Biochemist: How does a nanobody grip a helix end and nearby loops that offer mostly polar and charged groups, with little hydrophobic surface to bury? The target is the twitching motility protein PilT from Oscillospiraceae.

Target: MLQLIAGSKGTGKTKKIVGQAKAAVSQTDGKVAFIEKGAELTYDLPHDVRLFNTDDYDIGGAEAFYGFLAGIAASDYDVKHIFVDSVVKIVGDNTALVTEFVEKVDRLARKQEIEIVMTLSRDASEFSENINRFIVTNLA

Starting nanobody: QVQLVESGGGLVQAGGSLRLSCAASGSNLEYRAVGWYRQAPGKQRELVAAISRSGYIYYADSVKGRFTLSRDNAKNTVYLQMNSLKPEDTAVYYCNVGSNGKYWGQGTQVTVSS

Predicted complex (target, then binder):
Amino acid sequence: MLQLIAGSKGTGKTKKIVGQAKAAVSQTDGKVAFIEKGAELTYDLPHDVRLFNTDDYDIGGAEAFYGFLAGIAASDYDVKHIFVDSVVKIVGDNTALVTEFVEKVDRLARKQEIEIVMTLSRDASEFSENINRFIVTNLA
Amino acid sequence: QVQLVESGGGLVQAGGSLRLSCAASGSNLEYRAVGWYRQAPGKQRELVAAISRSGYIYYADSVKGRFTLSRDNAKNTVYLQMNSLKPEDTAVYYCNVGSNGKYWGQGTQVTVSS
Repeated sequence: MLQLIAGSKGTGKTKKIVGQAKAAVSQTDGKVAFIEKGAELTYDLPHDVRLFNTDDYDIGGAEAFYGFLAGIAASDYDVKHIFVDSVVKIVGDNTALVTEFVEKVDRLARKQEIEIVMTLSRDASEFSENINRFIVTNLA
Repeated sequence: QVQLVESGGGLVQAGGSLRLSCAASGSNLEYRAVGWYRQAPGKQRELVAAISRSGYIYYADSVKGRFTLSRDNAKNTVYLQMNSLKPEDTAVYYCNVGSNGKYWGQGTQVTVSS
């Protein structure tokens, strides 16, 4: 199942998704992956959470990042949670591309039975109803 | 099959303490994720505290500093020490193992009077 945390820059999205990852790794016997661009969260997450920095793999754009997510899911059936901070930093800020990407990630999450949570550095009002149905939290 | 028995609930005055136990059979809890959850009437079940497979301990903000989770591997038991109890802590408390949330026992009632 895919869920989105939306909100403008500086509204606490990163703190919220980090807290959710800590809770998830404490509750599951499965594995938890966390993906960011850059290395800002190295000290904020327990060792049980596998942290990926997309810069280490030269990943950018929606197609490449979708392949990366699918690769994580395909390589280890014990992955049950995937968290992505600041998805637009990775896939770009084009609304149509973000919409298509979110829809593909939803299908991946459903087919693989993975809980996926992503943060969007935009207020929910900036997106169509095609994305807003996934928004569970809109921080102000 | 893992079988879990919650115990240690009861009626206590505000400011008091209780110790909940989650005893397991059918699985060794030492290497499992084990969580304590609570559900008050009319509210959703919420995570209170949990220990990950590697020993990382998580506490919800509402209980941090008042509740302490511990594990006794020799007894295959996880404890929740609840101090400085408040009426808002009144709920049925459940433990769960390795969970995506599919196996729940009957829980143990904690009632905190003002």

Structural biologist: It has to replace the water around those groups with suitable partners. The site spans the target's helical K22 to Q27 and loop residues including D29, P46 and D48. Numbering is sequential along each chain, not by an antibody scheme. Every structure and outcome here comes from prediction, not experiment.

Biochemist: What does the first step, I51Y, S52D and Y56F in CDR2, do?

Structural biologist: It ranks far worse than the start, with no reliable pose. Originally I51 grazes target S26, S52 hydrogen-bonds to target D48, and Y56 rests on target K22 and P46. Aspartate may repel D48, but the three mutations can't be separated.

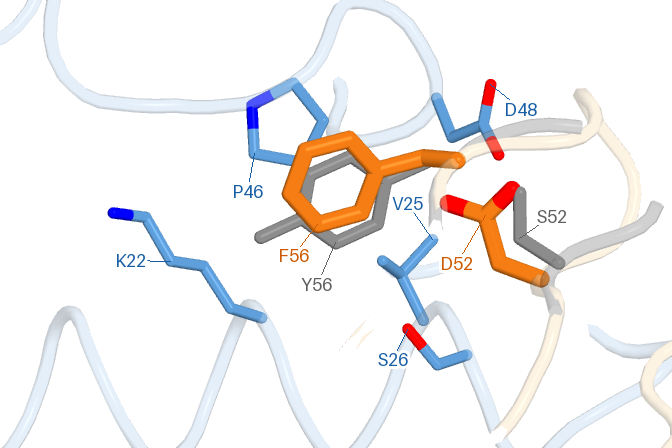
S52D and Y56F overlaid on the earlier pose near target K22, P46 and D48, with old side chains gray, new ones orange and target residues blue. In every panel, a dashed line is a polar contact in that particular model; only those that persist from model to model count as bonds in the text.

Biochemist: And I51L and Y56H, with G98W in CDR3?

Structural biologist: Predicted binding is much weaker than the start's, and the placement is uncertain. G98 lies just within reach of target Q27 to D29, so tryptophan may not fit, though either CDR2 mutation could contribute.

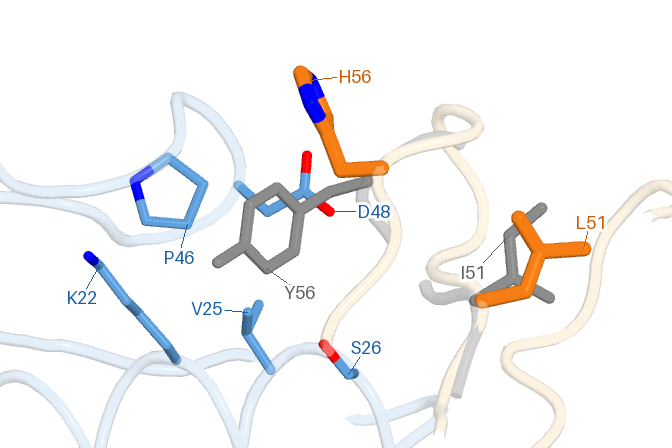
Y56H and I51L overlaid on the earlier pose near target K22, S26 and P46.

Biochemist: What about S54R in CDR2?

Structural biologist: It ranks about level with the start, which stays. Serine's hydrogen bond to target D48 gives way to a backbone hydrogen bond and packing, while binder L47 loses target A23. No salt bridge appears, despite the opposite charges.

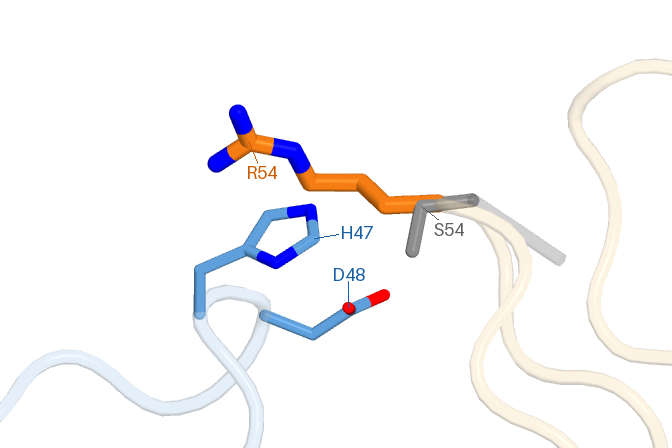
S54R beside target H47 and D48.

Biochemist: How does Y58V, also in CDR2, fare?

Structural biologist: It scores below the start. Tyrosine lies against target K22 and A23, whereas valine touches K22 and S26. Binder L47 also loses A23, and binder S99 its backbone bond to target Q27, suggesting that the ring helps seat the whole interface.

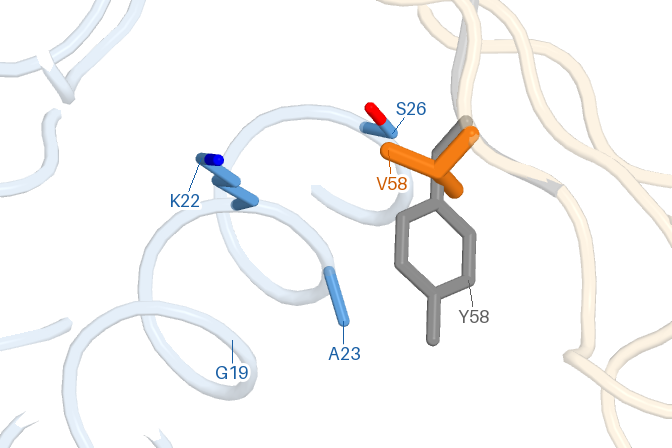
Y58V beside target K22, A23 and S26.

Biochemist: And A33V in CDR1?

Structural biologist: The predicted effect is strongly negative, leaving no dependable pose. Alanine nestles against target Q27 and T28 while its backbone bonds to D29. Two extra methyl groups probably crowd that close approach.

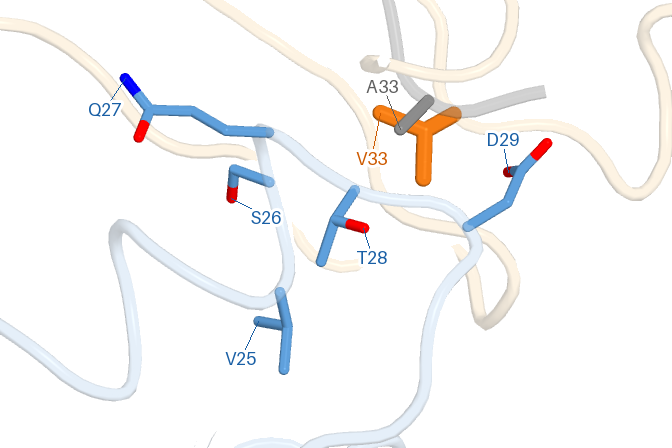
A33V beside target Q27, T28 and D29.

Biochemist: What happens with S52A, R53K and Y56N in CDR2?

Structural biologist: Together they rank far below the start, and the complex is no longer confidently placed. Alanine lacks the hydroxyl that bonds to target D48, and asparagine lacks the ring that covers target K22 and P46. Lysine replaces an arginine touching target D29. This step alone can't apportion the loss.

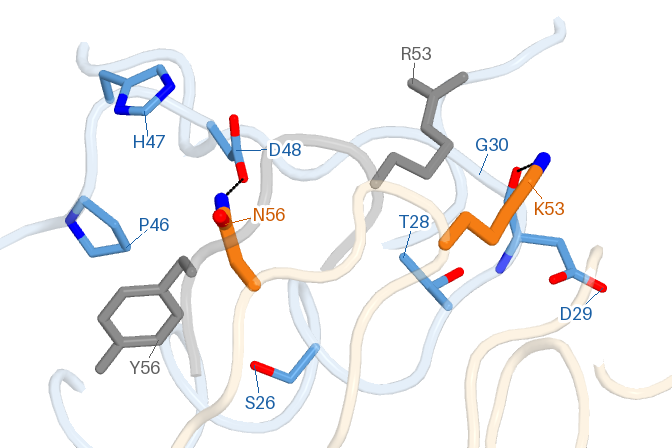
Y56N and R53K near target D29, G30 and P46.

Biochemist: And R53K by itself?

Structural biologist: Predicted binding is stronger, making this the best design so far. Like arginine, lysine lies against target D29 and bonds to its backbone, but it also reaches the backbone of G30, although binder L47 loses target A23. Its compact ammonium group may suit this loop better. The previous loss therefore probably involves S52A, Y56N or both.

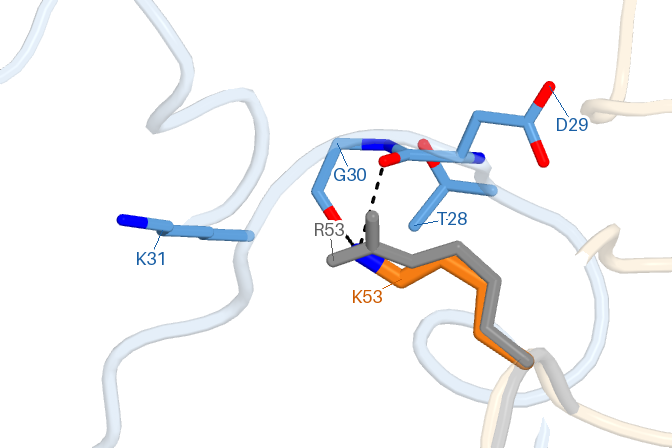
R53K beside target D29 and G30.

Biochemist: Keeping K53, what does S52Q do?

Structural biologist: It is expected to reduce affinity sharply, and no trustworthy pose emerges. Glutamine can donate hydrogen bonds, but it is probably too long for the space from which serine reaches target D48.

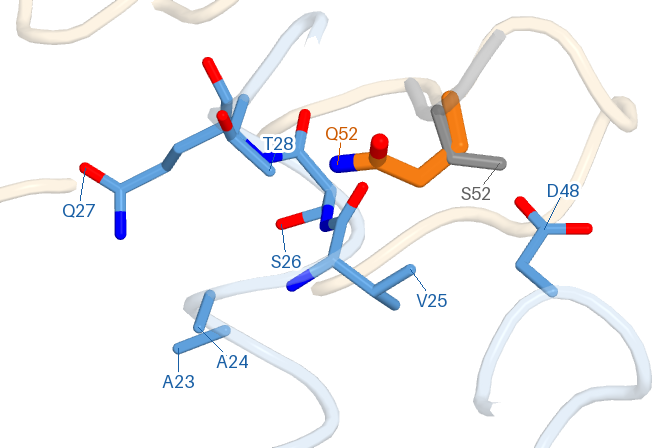
S52Q overlaid on the earlier pose near target S26 and D48.

Biochemist: What about I51P, S52G and Y58R?

Structural biologist: That combination scores far below the best design so far, without a settled pose. Proline could distort the binder's strand, glycine removes the hydroxyl serving target D48, and arginine puts positive charge near target K22. Any of these might matter.

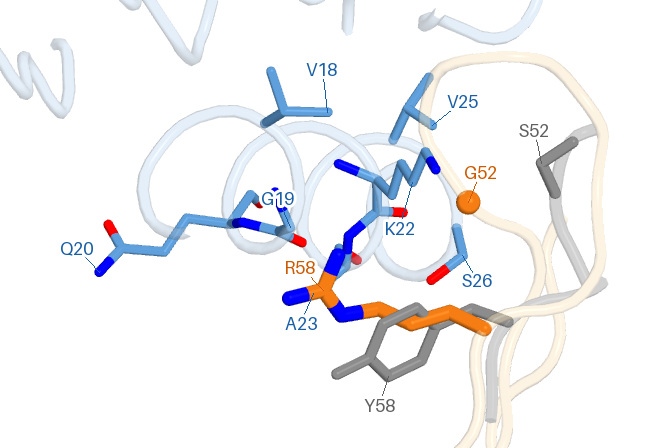
Y58R and S52G overlaid on the earlier pose near target K22, A23 and S26.

Biochemist: And E30R in CDR1, with I51Q and CDR3's S99N?

Structural biologist: The predicted effect is positive, so all three join K53 in the best design so far. Binder position 30 makes no steady contact either way, and 51 still only brushes target S26. N99 keeps the packing and backbone-to-backbone bond with target Q27, while its other hydrogen bond shifts from Q27's backbone to its side chain. Amide pairing is a plausible benefit, but no mutation is tested alone.

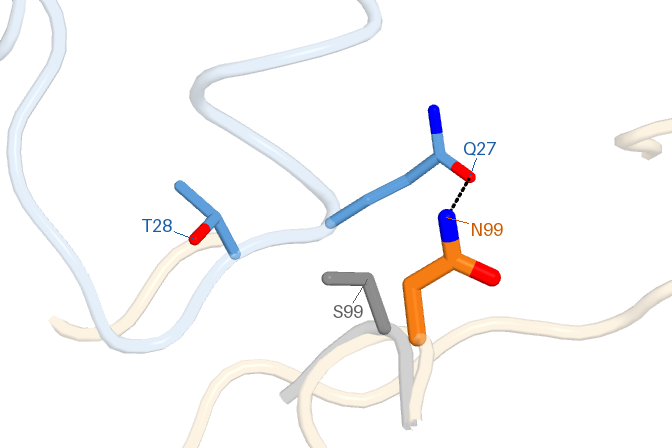
S99N beside target Q27 and T28.

Biochemist: On that design, what does Y58F do?

Structural biologist: Predicted binding is essentially unchanged, and tyrosine stays. Phenylalanine covers target K22 and A23 just as tyrosine does, so the hydroxyl seems dispensable.

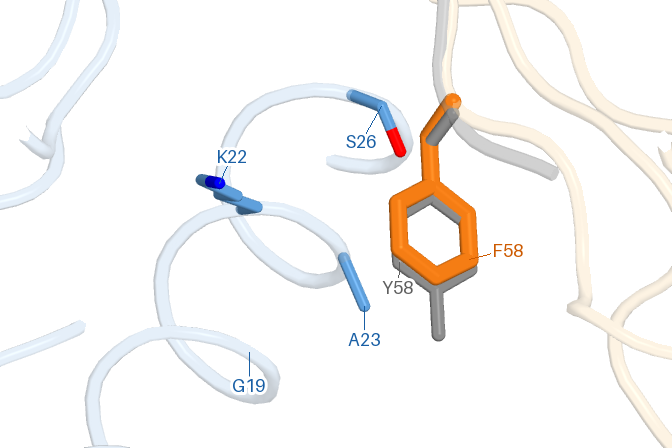
Y58F beside target K22 and A23.

Biochemist: How about R32H in CDR1, with K53N and S54G?

Structural biologist: It ranks worse than the best design so far. Histidine touches and hydrogen-bonds to target D29 but loses arginine's salt bridge. N53 has no steady contact, G54 hardly reaches target D48, and binder N99 loses its bond to target Q27's side chain. Several polar links go at once, so no single cause stands out.

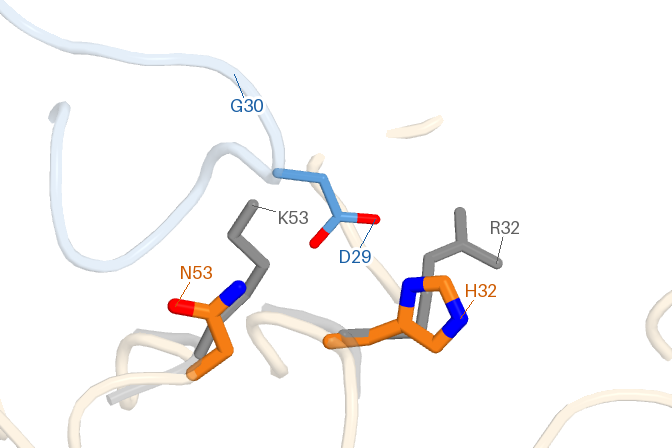
R32H and K53N near target D29 and G30.

Biochemist: And R32L alone?

Structural biologist: Predicted binding is far weaker, with no credible pose. Arginine both lies against target D29 and pairs with its charge. Leucine offers the carboxylate no partner, which probably explains the drop.

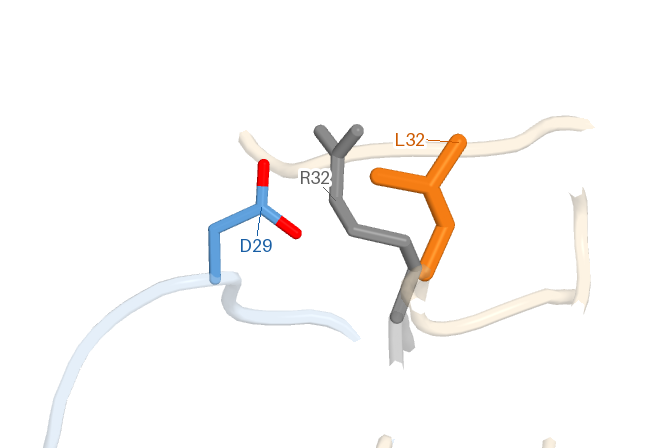
R32L beside target D29.

Biochemist: What comes of R32K, with A50G and Y56R in CDR2?

Structural biologist: It ranks much worse, and its pose is unresolved. Lysine keeps the charge facing target D29, but glycine removes the methyl touching target S26, and arginine replaces a ring now spread over target K22, V25, S26 and P46. Whether lysine alone would serve remains open.

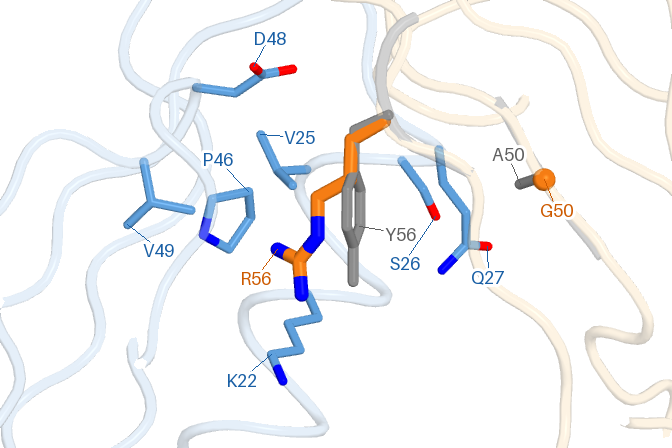
Y56R and A50G overlaid on the earlier pose near target K22, V25, S26 and P46.

Biochemist: And R32F?

Structural biologist: A large reduction in affinity is expected, and the model finds no convincing placement. Phenylalanine has bulk but, like leucine, can neither hydrogen-bond to target D29 nor balance its charge.

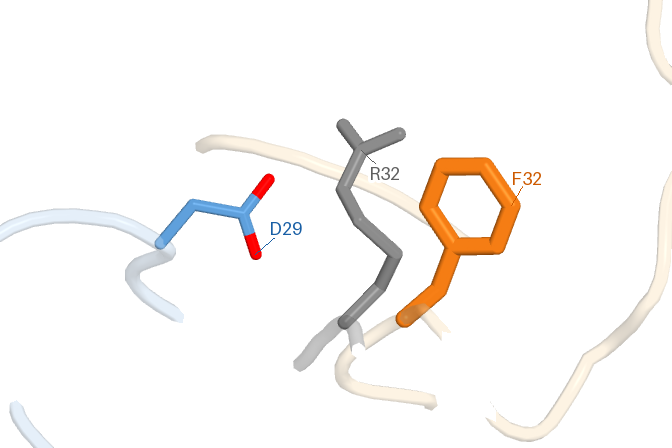
R32F beside target D29.

Biochemist: What does Y58T do?

Structural biologist: It scores far below the best design so far. Threonine hydrogen-bonds to target S26 and the backbone of K22, but the ring's packing on K22 and A23 is gone, and binder Y56 loses target V25 and S26. Alongside valine and phenylalanine, this suggests that aromatic coverage is worth more here than added hydrogen bonds.

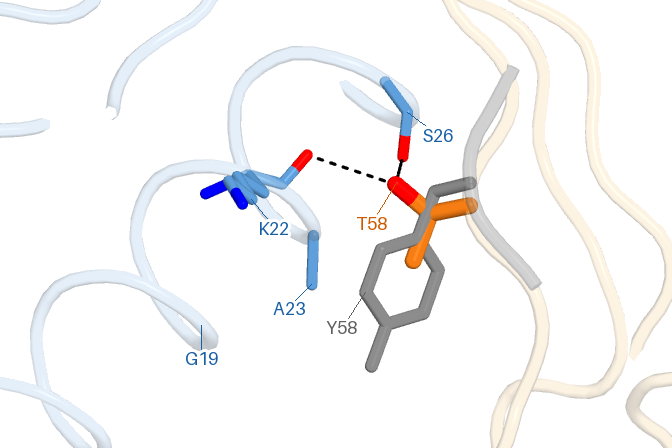
Y58T beside target K22, A23 and S26.

Biochemist: And R32L, Y58R and G98L together?

Structural biologist: The predicted effect is heavily negative, with no reliable pose. R32L, which removes the salt bridge to target D29, is already very costly alone. Losing the ring over target K22 and A23, or adding bulk near target Q27, may compound that.

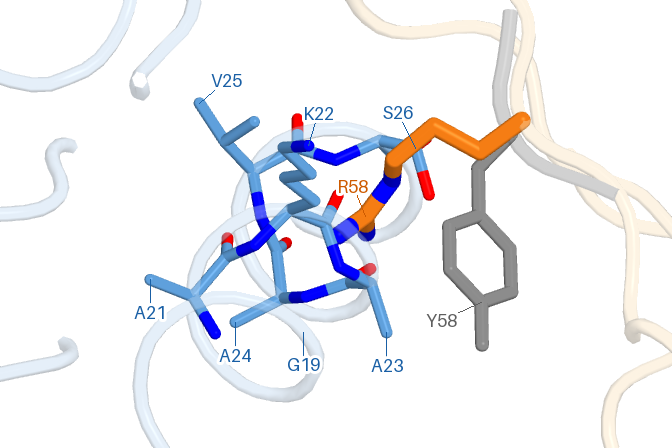
Y58R overlaid on the earlier pose near target K22, A23 and S26.

Biochemist: Which design comes out on top?

Structural biologist: The one carrying E30R, I51Q, R53K and S99N. It ranks far better than the start and has a confidently predicted interface.

Final nanobody: QVQLVESGGGLVQAGGSLRLSCAASGSNLRYRAVGWYRQAPGKQRELVAAQSKSGYIYYADSVKGRFTLSRDNAKNTVYLQMNSLKPEDTAVYYCNVGNNGKYWGQGTQVTVSS

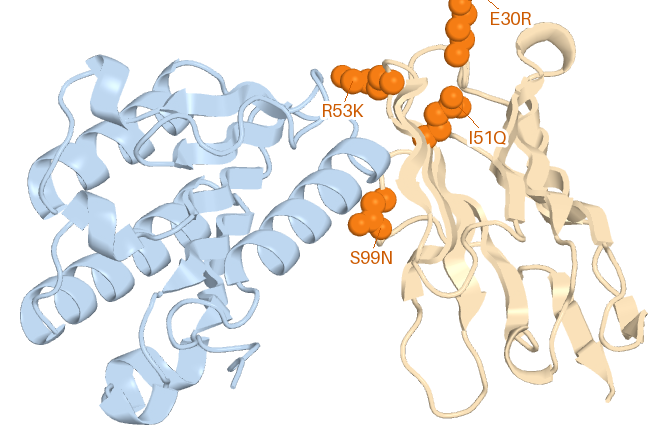
The final complex, with the target pale blue, the binder pale orange and side chains that differ from the start as orange spheres.

Biochemist: So what does this target want from a binder?

Structural biologist: The predictions favor arginine at binder position 32 to pair with target D29, and lysine at 53 to meet that loop's backbone. They favor small residues in the close spots: alanine at 33 against target Q27 and T28, and serine at 52 toward target D48. Position 54 accepts serine or arginine. The target's helix wants an aromatic ring at binder 58, and Y56 packs alongside, though it is never changed alone. Binder N99 and the untested framework residues Y37 and L47 surround target Q27. Avoid hydrophobic replacements at binder 32, extra bulk at 33 or 52, and trading the ring at 58 for a small side chain, even one that adds hydrogen bonds.